Mutating a nanobody against a Se/S carrier protein-like domain

The target is a Se/S carrier protein-like domain-containing protein from Bacillota, possibly just one domain of it: MTLYIKVGSITNAQRSQRSLRQKGYKSIIKKLENPSPQDGCGYMVVVNTYTEEPISILIKEGIQIRGVERK

The starting nanobody, numbered sequentially along its chain, is: QVQLQESGGGLEQPGGSLRLSCATSGVSIGGNYIGWYRQAPGKQRELVATFSSNGRTEYADFVEGRFTISRDNAKNTVYLQMNGLRPEDTAVYYCHALLILRSGTSNDAYWGQGTQVTVSS

In silico complex, binder last:
């Protein structure tokens, strides 16, 4: 299972990736290819995981999550 | 349409209690992240407490067991019981929903208008 976590800015994406790495999660940063008007220019963090723990980690770090998709 | 309406804020003394309510519409309170954030003047908005999509609760470390998040599915309402209030708890408290989809379209985050909690020394 793969989580696509929309975090807005590249700075938030980098913070997200760092925080996830500290908790043992590998992730990659991707730019939104077709952002909605609400998303604007934005970035997401992509994590392969079976749990929602990455979402909880980022919430506790104070990162504003704009949306999450699961594939 | 997703709508979140907070109530229950007010002025309280240190050590006092308040109960915040968030009436929800257009969203299931089960299966999504729904909970409370706060913003003090000059600070960034921060997590207080939330339900995760599987019904687990998450609390910020500063809560230190003083606050309890709960919900009433029949009323589509989420609550924050705040005990042991301190002056540093003074902030606008926001209800927040993060909708989670399994595939396809993007989720959006939703915020209420906020309710003021003031704890005077």
């Amino acid at each position: 299972m793969t989580l696509y976590i929309k975090v807005g800015s590249i700075t938030n994406a980098q913070r997200s990736q760092r925080s996830l790495r500290q908790k043992g999660y590998k992730s990659i940063i991707k730019k939104l290819e077709n952002p909605s008007p609400q998303d604007g220019c934005g970035y997401m963090v992509v994590v392969n995981t079976y749990t929602e723990e990455p979402i909880s980690i980022l919430i506790k770090e104070g990162i504003q999550i704009r949306g999450v998709e699961r594939k | 349409q997703v709508q979140l309406q907070e109530s229950g804020g007010g002025l309280e003394q240190p050590g006092g209690s308040l109960r915040l309510s968030c009436a929800t519409s257009g969203v299931s309170i089960g299966g999504n992240y729904i909970g409370w954030y706060r913003q003090a003047p000059g600070k960034q908005r921060e997590l207080v407490a939330t339900f995760s999509s599987n019904g687990r609760t998450e609390y910020a470390d500063f809560v230190e067991g003083r606050f309890t998040i709960s919900r009433d599915n029949a009323k589509n309402t989420v609550y924050l019981q705040m005990n042991g209030l301190r002056p540093e708890d003074t902030a606008v408290y926001y209800c927040h929903a993060l909708l989670i989809l399994r595939s396809g379209t993007s989720n959006d985050a939703y915020w209420g208008q906020g309710t003021q909690v003031t704890v005077s020394s």

All structures and binding effects here, however plausible, are computed predictions rather than measurements.

Problem: What does Y59E+T105Q, in CDR2 and CDR3, do to the starting design?

Solution: The pair is predicted to be neutral and is not kept. Binder residue 59 only grazes target Lys60, whether as Tyr or Glu. Thr105 skims target Glu69, while Gln105 makes a backbone hydrogen bond with target Lys6, to no net advantage.

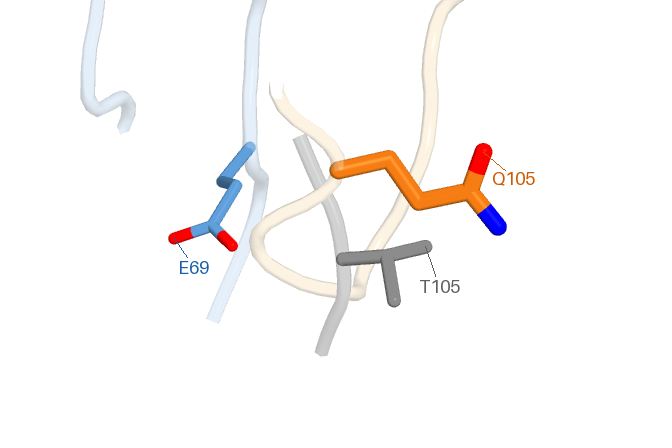
T105Q near target Glu69, with the old side chain gray, the new one orange and target residues blue. Only one of the repeated predictions is pictured each time, with dashes for its possible hydrogen bonds; only those that persist from model to model count as bonds in the text.

Problem: How does G104L, in CDR3, fare?

Solution: The calculation is indifferent, so the starting design stays. Gly104 hardly reaches target Glu69, whereas leucine rests against target Tyr4, Lys6, Val68 and Glu69 and makes a backbone hydrogen bond with Glu69. The contacts do not explain why this brings no gain.

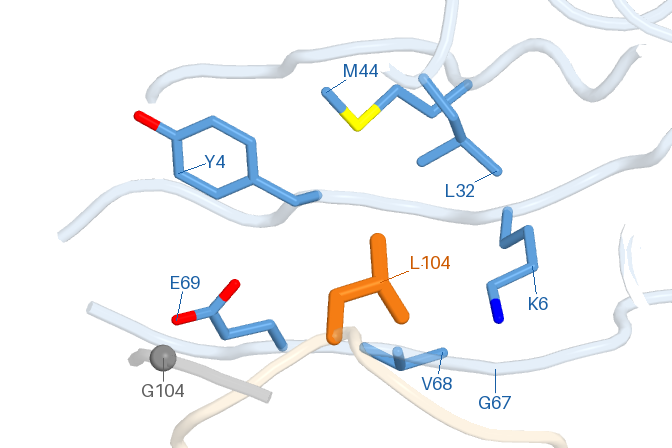
G104L with target Tyr4, Lys6, Val68 and Glu69, the old binder superposed on the new pose.

Problem: What about S106T, farther along CDR3?

Solution: It is predicted to be neutral and is set aside. Ser106 hydrogen-bonds to target Lys6, while threonine loses that bond and merely brushes target Asp39. The serine's bond therefore seems dispensable.

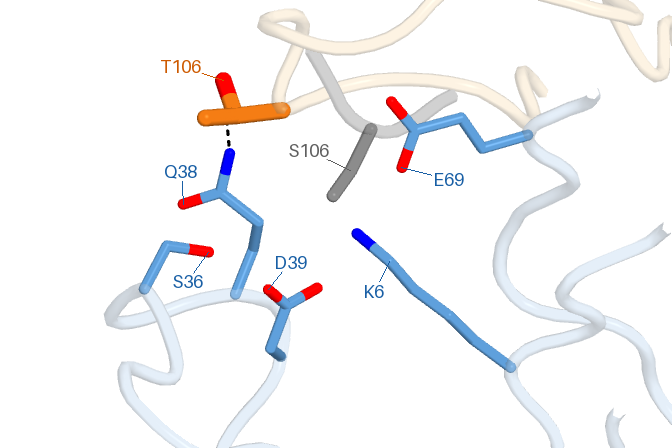
S106T near target Lys6 and Asp39.

Problem: What follows from A109F, near the end of CDR3?

Solution: It is predicted to stabilize the complex greatly, giving a new working design. Ala109 makes a backbone hydrogen bond with target Arg66, on a strand; phenylalanine instead lies against that residue. An aromatic face suits arginine's long, flat-tipped side chain, which may explain the gain. Elsewhere, binder Glu58 gains a hydrogen bond to target Ser56, and binder Arg102 no longer crowds the like charge of target Arg70.

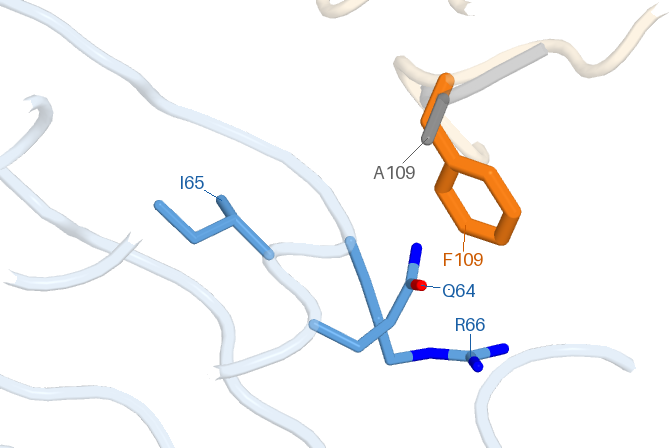
A109F beside target Gln64, Ile65 and Arg66.

Problem: How does the working design respond to Y33D, in CDR1?

Solution: The variant is a far poorer predicted binder and is dropped. In the working design, Tyr33 hydrogen-bonds to target Glu52 and covers Ile55 and Ile59 on a target helix. With aspartate, the model finds no reliable placement for the binder. A short, negative side chain probably leaves the isoleucines uncovered and repels Glu52.

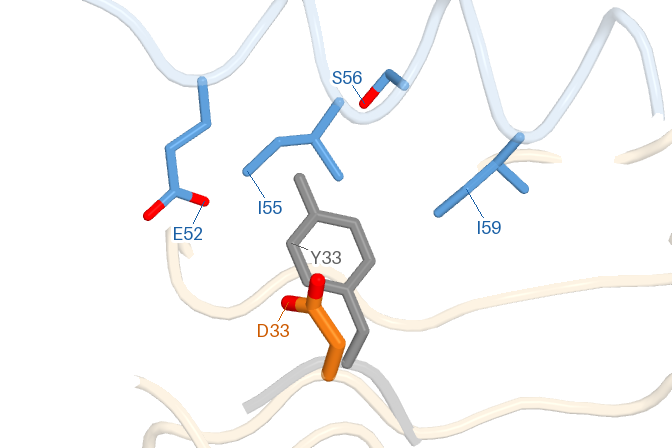
Y33D, overlaid on the earlier pose, with target Glu52, Ile55 and Ile59.

Problem: And Y33R+Y59T, in CDR1 and CDR2?

Solution: The pair is disfavored by the calculation and is not kept. Binder Arg33 forms a salt bridge with target Glu52 and still touches Ile55, but no longer Ile59. Binder Thr59 gives up the tyrosine's faint contact with target Lys60. Lost hydrophobic contact may be the cost, though this design cannot separate the mutations.

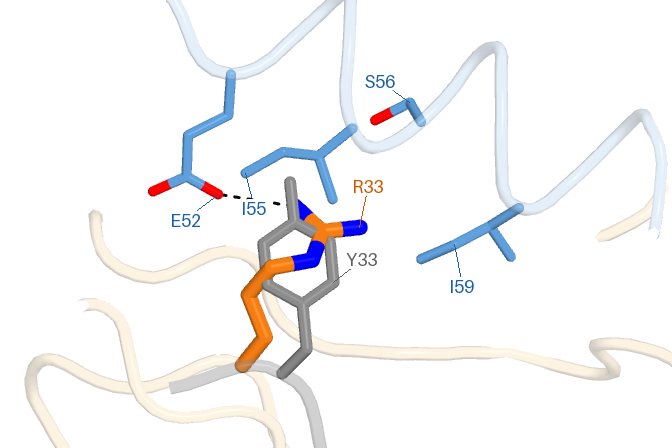
Y33R with target Glu52, Ile55 and Ile59.

Problem: What happens with D108N, which removes a charge from CDR3?

Solution: It is predicted to be deleterious, so Asp108 stays. Both residues sit against target Gly67, but the aspartate's backbone hydrogen bond with target Arg66 is lost. Since asparagine has the same backbone, the loop presumably shifts, perhaps because the negative charge helps position it near target Lys6 and Arg66.

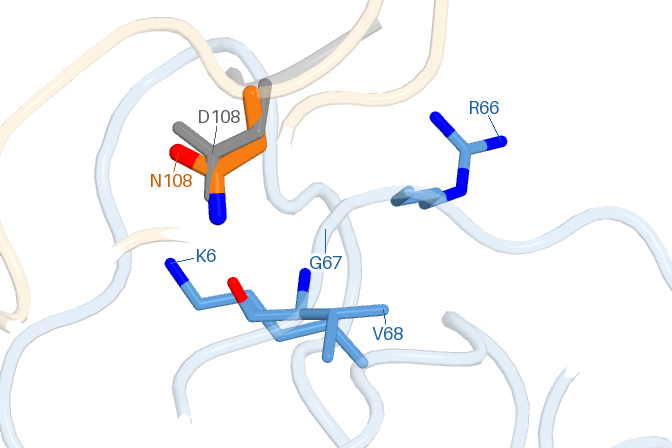
D108N with target Lys6, Arg66 and Gly67.

Problem: How does Y33M compare with the working design?

Solution: It is much less likely to bind, by the model, and is discarded. The contacts of Tyr33 with target Glu52, Ile55 and Ile59 give way to an uncertain pose. Methionine is hydrophobic but has neither ring nor hydroxyl, so hydrophobicity alone appears insufficient.

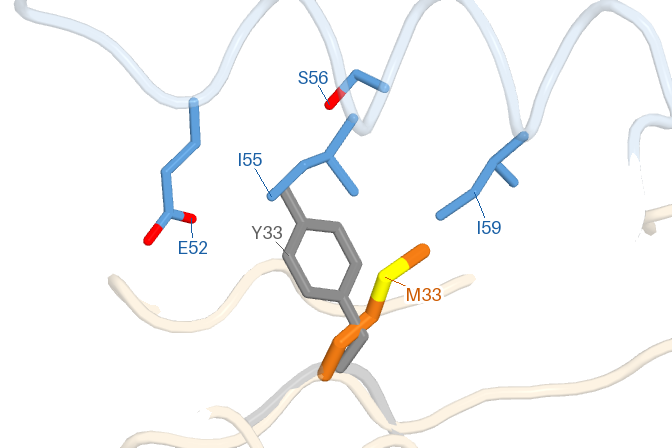
Y33M, overlaid on the earlier pose, with target Glu52, Ile55 and Ile59.

Problem: What is the effect of E58P+I100L, in CDR2 and CDR3?

Solution: The pair is predicted to destabilize the complex severely and is dropped. Binder Glu58 hydrogen-bonds to target Ser56, and binder Ile100 nestles against target Val68 and Arg70; the variant has no dependable pose. Proline cannot make that side-chain bond, and leucine branches differently from isoleucine. Either could be responsible.

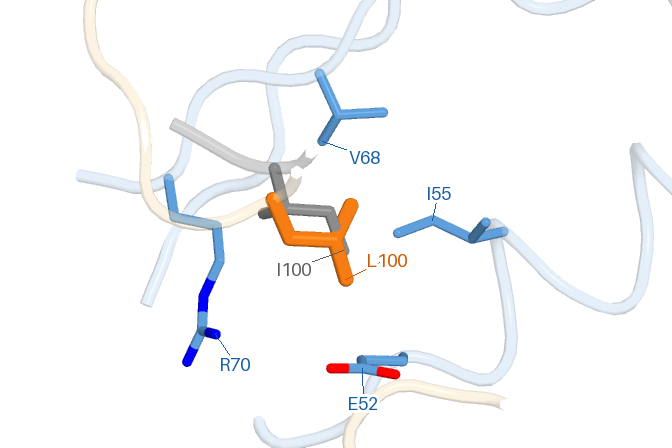
I100L with target Glu52, Ile55, Val68 and Arg70.

Problem: What of R102W+F109L, both in CDR3?

Solution: The calculation strongly disfavors the pair, and the working design stands. Binder Arg102 only skims target Glu69, Arg70 and Lys71, while binder Phe109 lies against target Arg66. The variant cannot be placed with confidence. Losing the ring at 109 is a plausible cause, but the bulky tryptophan may also interfere.

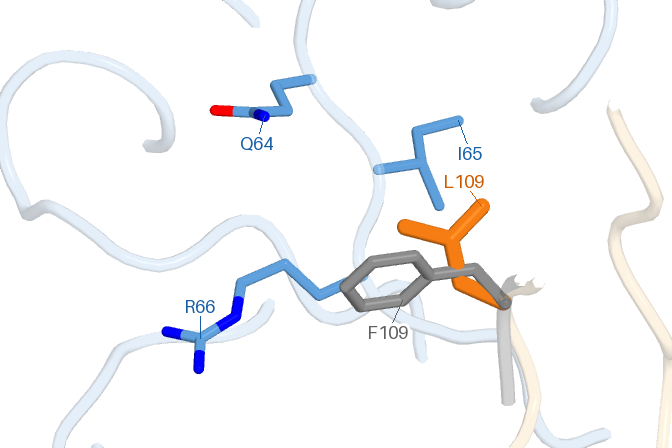
F109L beside target Gln64, Ile65 and Arg66.

Problem: How does G104N, in CDR3, turn out?

Solution: It gives a poorer predicted binder and is not kept. In the working design, Gly104 makes a backbone hydrogen bond with target Glu69. Asparagine instead touches and hydrogen-bonds to target Lys6, apparently a poor trade, perhaps because water competes well for such polar side chains.

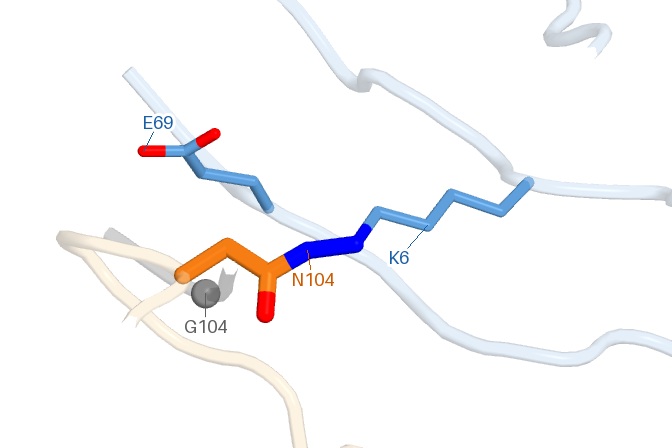
G104N with target Lys6 and Glu69.

Problem: What does F109W, a change of ring in CDR3, do?

Solution: It is predicted to be deleterious, so Phe109 remains. Tryptophan keeps the contact with target Arg66 and adds a hydrogen bond to its backbone, while binder Asn107 meets target Gln38. These contacts do not explain the decline; the larger ring may simply fit less comfortably.

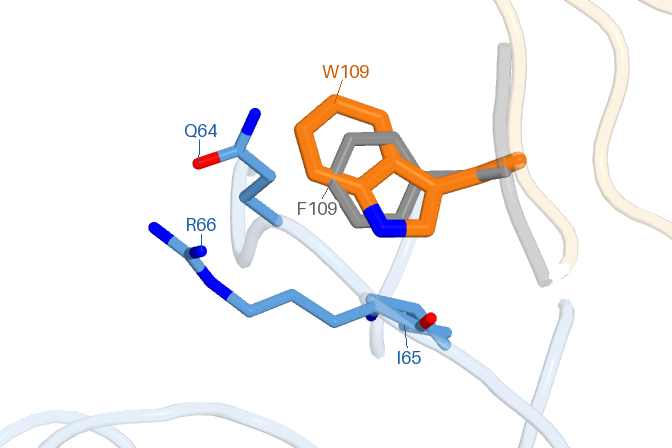
F109W beside target Gln64, Ile65 and Arg66.

Problem: What comes of L101V+S106G, both in CDR3?

Solution: The pair is favored by the calculation and enters the working design. Like Leu101, Val101 makes backbone-to-backbone hydrogen bonds with target Val68 and Arg70. Gly106 loses the serine's backbone bond with target Lys6 and scarcely touches it. Valine's preference for strands could steady the pairing, or glycine could ease the loop's bend, but neither mutation is tested alone.

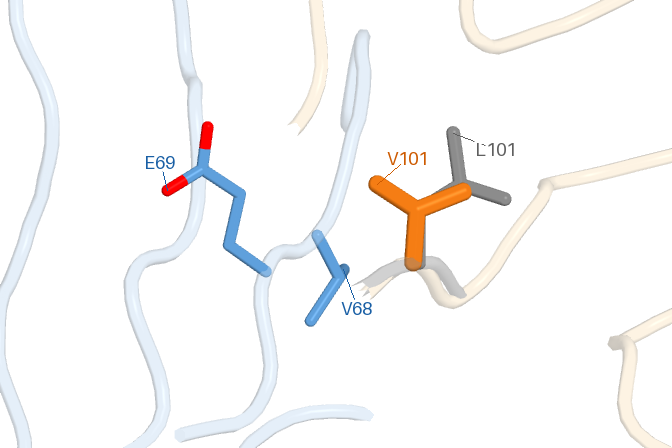
L101V beside target Val68 and Glu69.

Problem: How does V101P+G104D, in the same loop, fare?

Solution: The variant is far less likely to bind, by the model, and is discarded. The backbone bonds of Val101 with target Val68 and Arg70, and of Gly104 with target Glu69, give way to an unreliable pose. Proline lacks the amide hydrogen used in strand pairing, and aspartate may repel Glu69; their shares are unknown.

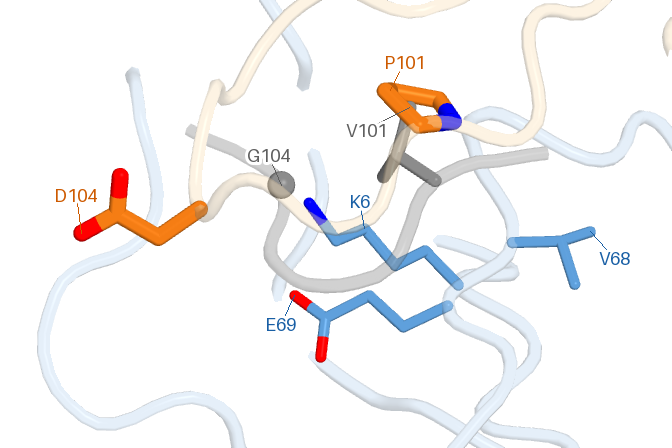
V101P+G104D, overlaid on the earlier pose, with target Lys6, Val68 and Glu69.

Problem: What does G104L do in the present working design?

Solution: Here it is predicted to be beneficial and is carried forward. In place of glycine's backbone bond with target Glu69, leucine spreads across target Lys6, Gly67, Val68 and Glu69. Binder Phe109 also gains contact with target Gln38. The same mutation is predicted to be neutral in the starting design, so the intervening CDR3 changes probably let the loop profit from this nonpolar contact.

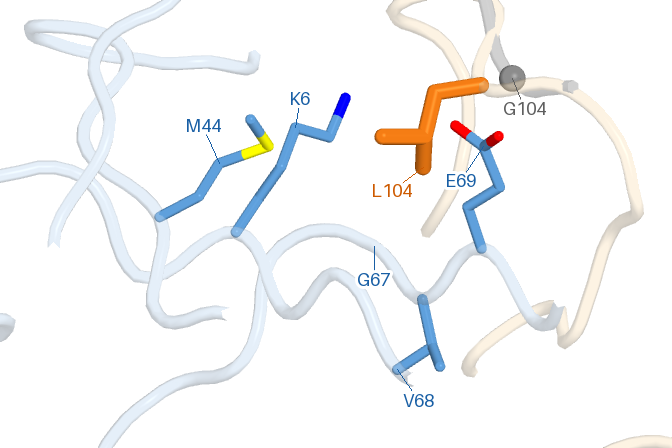
G104L with target Lys6, Gly67, Val68 and Glu69.

Problem: What does Y33R do on its own?

Solution: It is predicted to destabilize the complex and is not kept. Arginine again replaces the tyrosine's hydrogen bond to target Glu52 with a salt bridge, keeping Ile55 but losing Ile59. Binder Ser53 adds a backbone bond with Glu52, yet these polar gains seem not to make up for the ring.

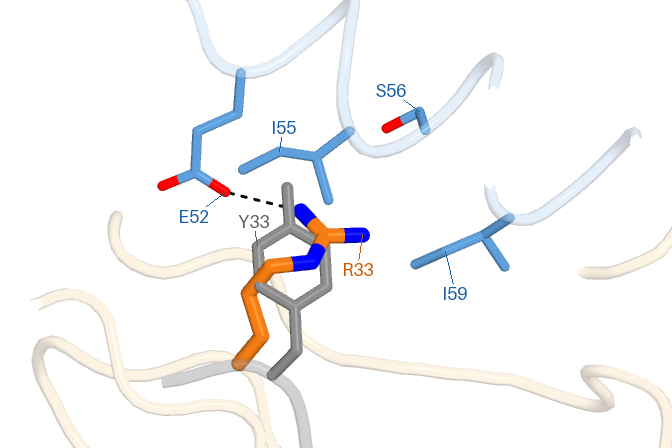
Y33R with target Glu52, Ile55 and Ile59.

Problem: And Y33K, at the same CDR1 position?

Solution: This is a much poorer predicted binder, and Tyr33 stays. The model cannot settle on a pose to replace the tyrosine's contacts with target Glu52, Ile55 and Ile59. Lysine shares arginine's charge but not its flat, hydrogen-bonding tip, suggesting that charge alone is inadequate.

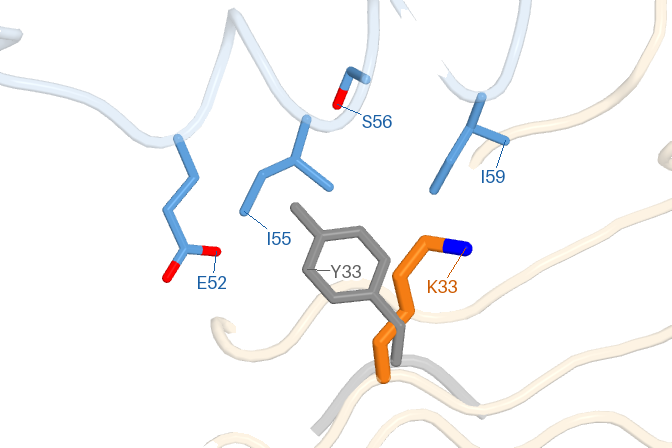
Y33K, overlaid on the earlier pose, with target Glu52, Ile55 and Ile59.

Problem: What happens with Y33F, which removes a hydroxyl?

Solution: It is strongly disfavored by the calculation and is dropped. Phenylalanine still covers target Ile55 and Ile59, but the hydrogen bond to target Glu52 is gone. Together with the other substitutions, this suggests that position 33 needs both the ring and its polar tip.

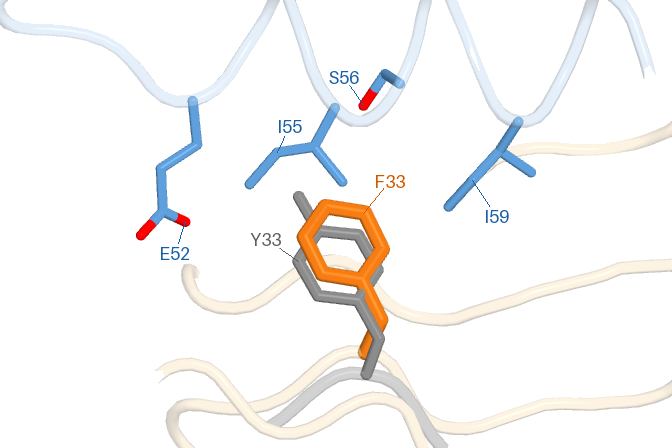
Y33F with target Glu52, Ile55 and Ile59.

The best design overall carries L101V+G104L+S106G+A109F. It has a confidently modelled interface and is a far better predicted binder than the start: QVQLQESGGGLEQPGGSLRLSCATSGVSIGGNYIGWYRQAPGKQRELVATFSSNGRTEYADFVEGRFTISRDNAKNTVYLQMNGLRPEDTAVYYCHALLIVRSLTGNDFYWGQGTQVTVSS

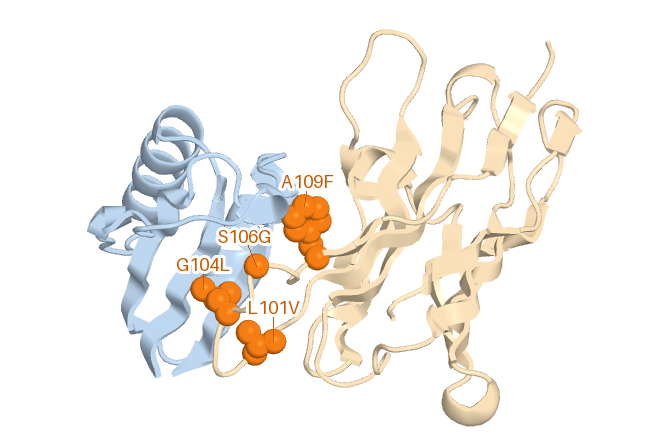
The whole final complex, with the target pale blue, the binder pale orange and side chains that differ from the start as orange spheres.

What does this target want from a binder? At its Ile55 and Ile59 helix, the predictions favor tyrosine at binder position 33, covering both isoleucines while bonding to target Glu52. Binder Leu47, Ser53 and Glu58 support this patch through target Ile59, Glu52 and Ser56, respectively.

Along the target strand from Arg66 to Arg70, the predictions favor a CDR3 that pairs backbones through Val101 and adds nonpolar contact through Leu98, Ile100 and Leu104. They favor phenylalanine at 109, against target Arg66 and Gln38, and aspartate at 108, which forms a salt bridge with target Lys6 in the final model despite lying near target Asp39. Glycine at 106 is favored in combination with Val101.

The predictions argue against Asp, Met, Arg, Lys or Phe at binder position 33, asparagine at 104 or 108, and tryptophan at 109. Proline at 58 or 101 is also suspect, though each is tested only alongside another mutation.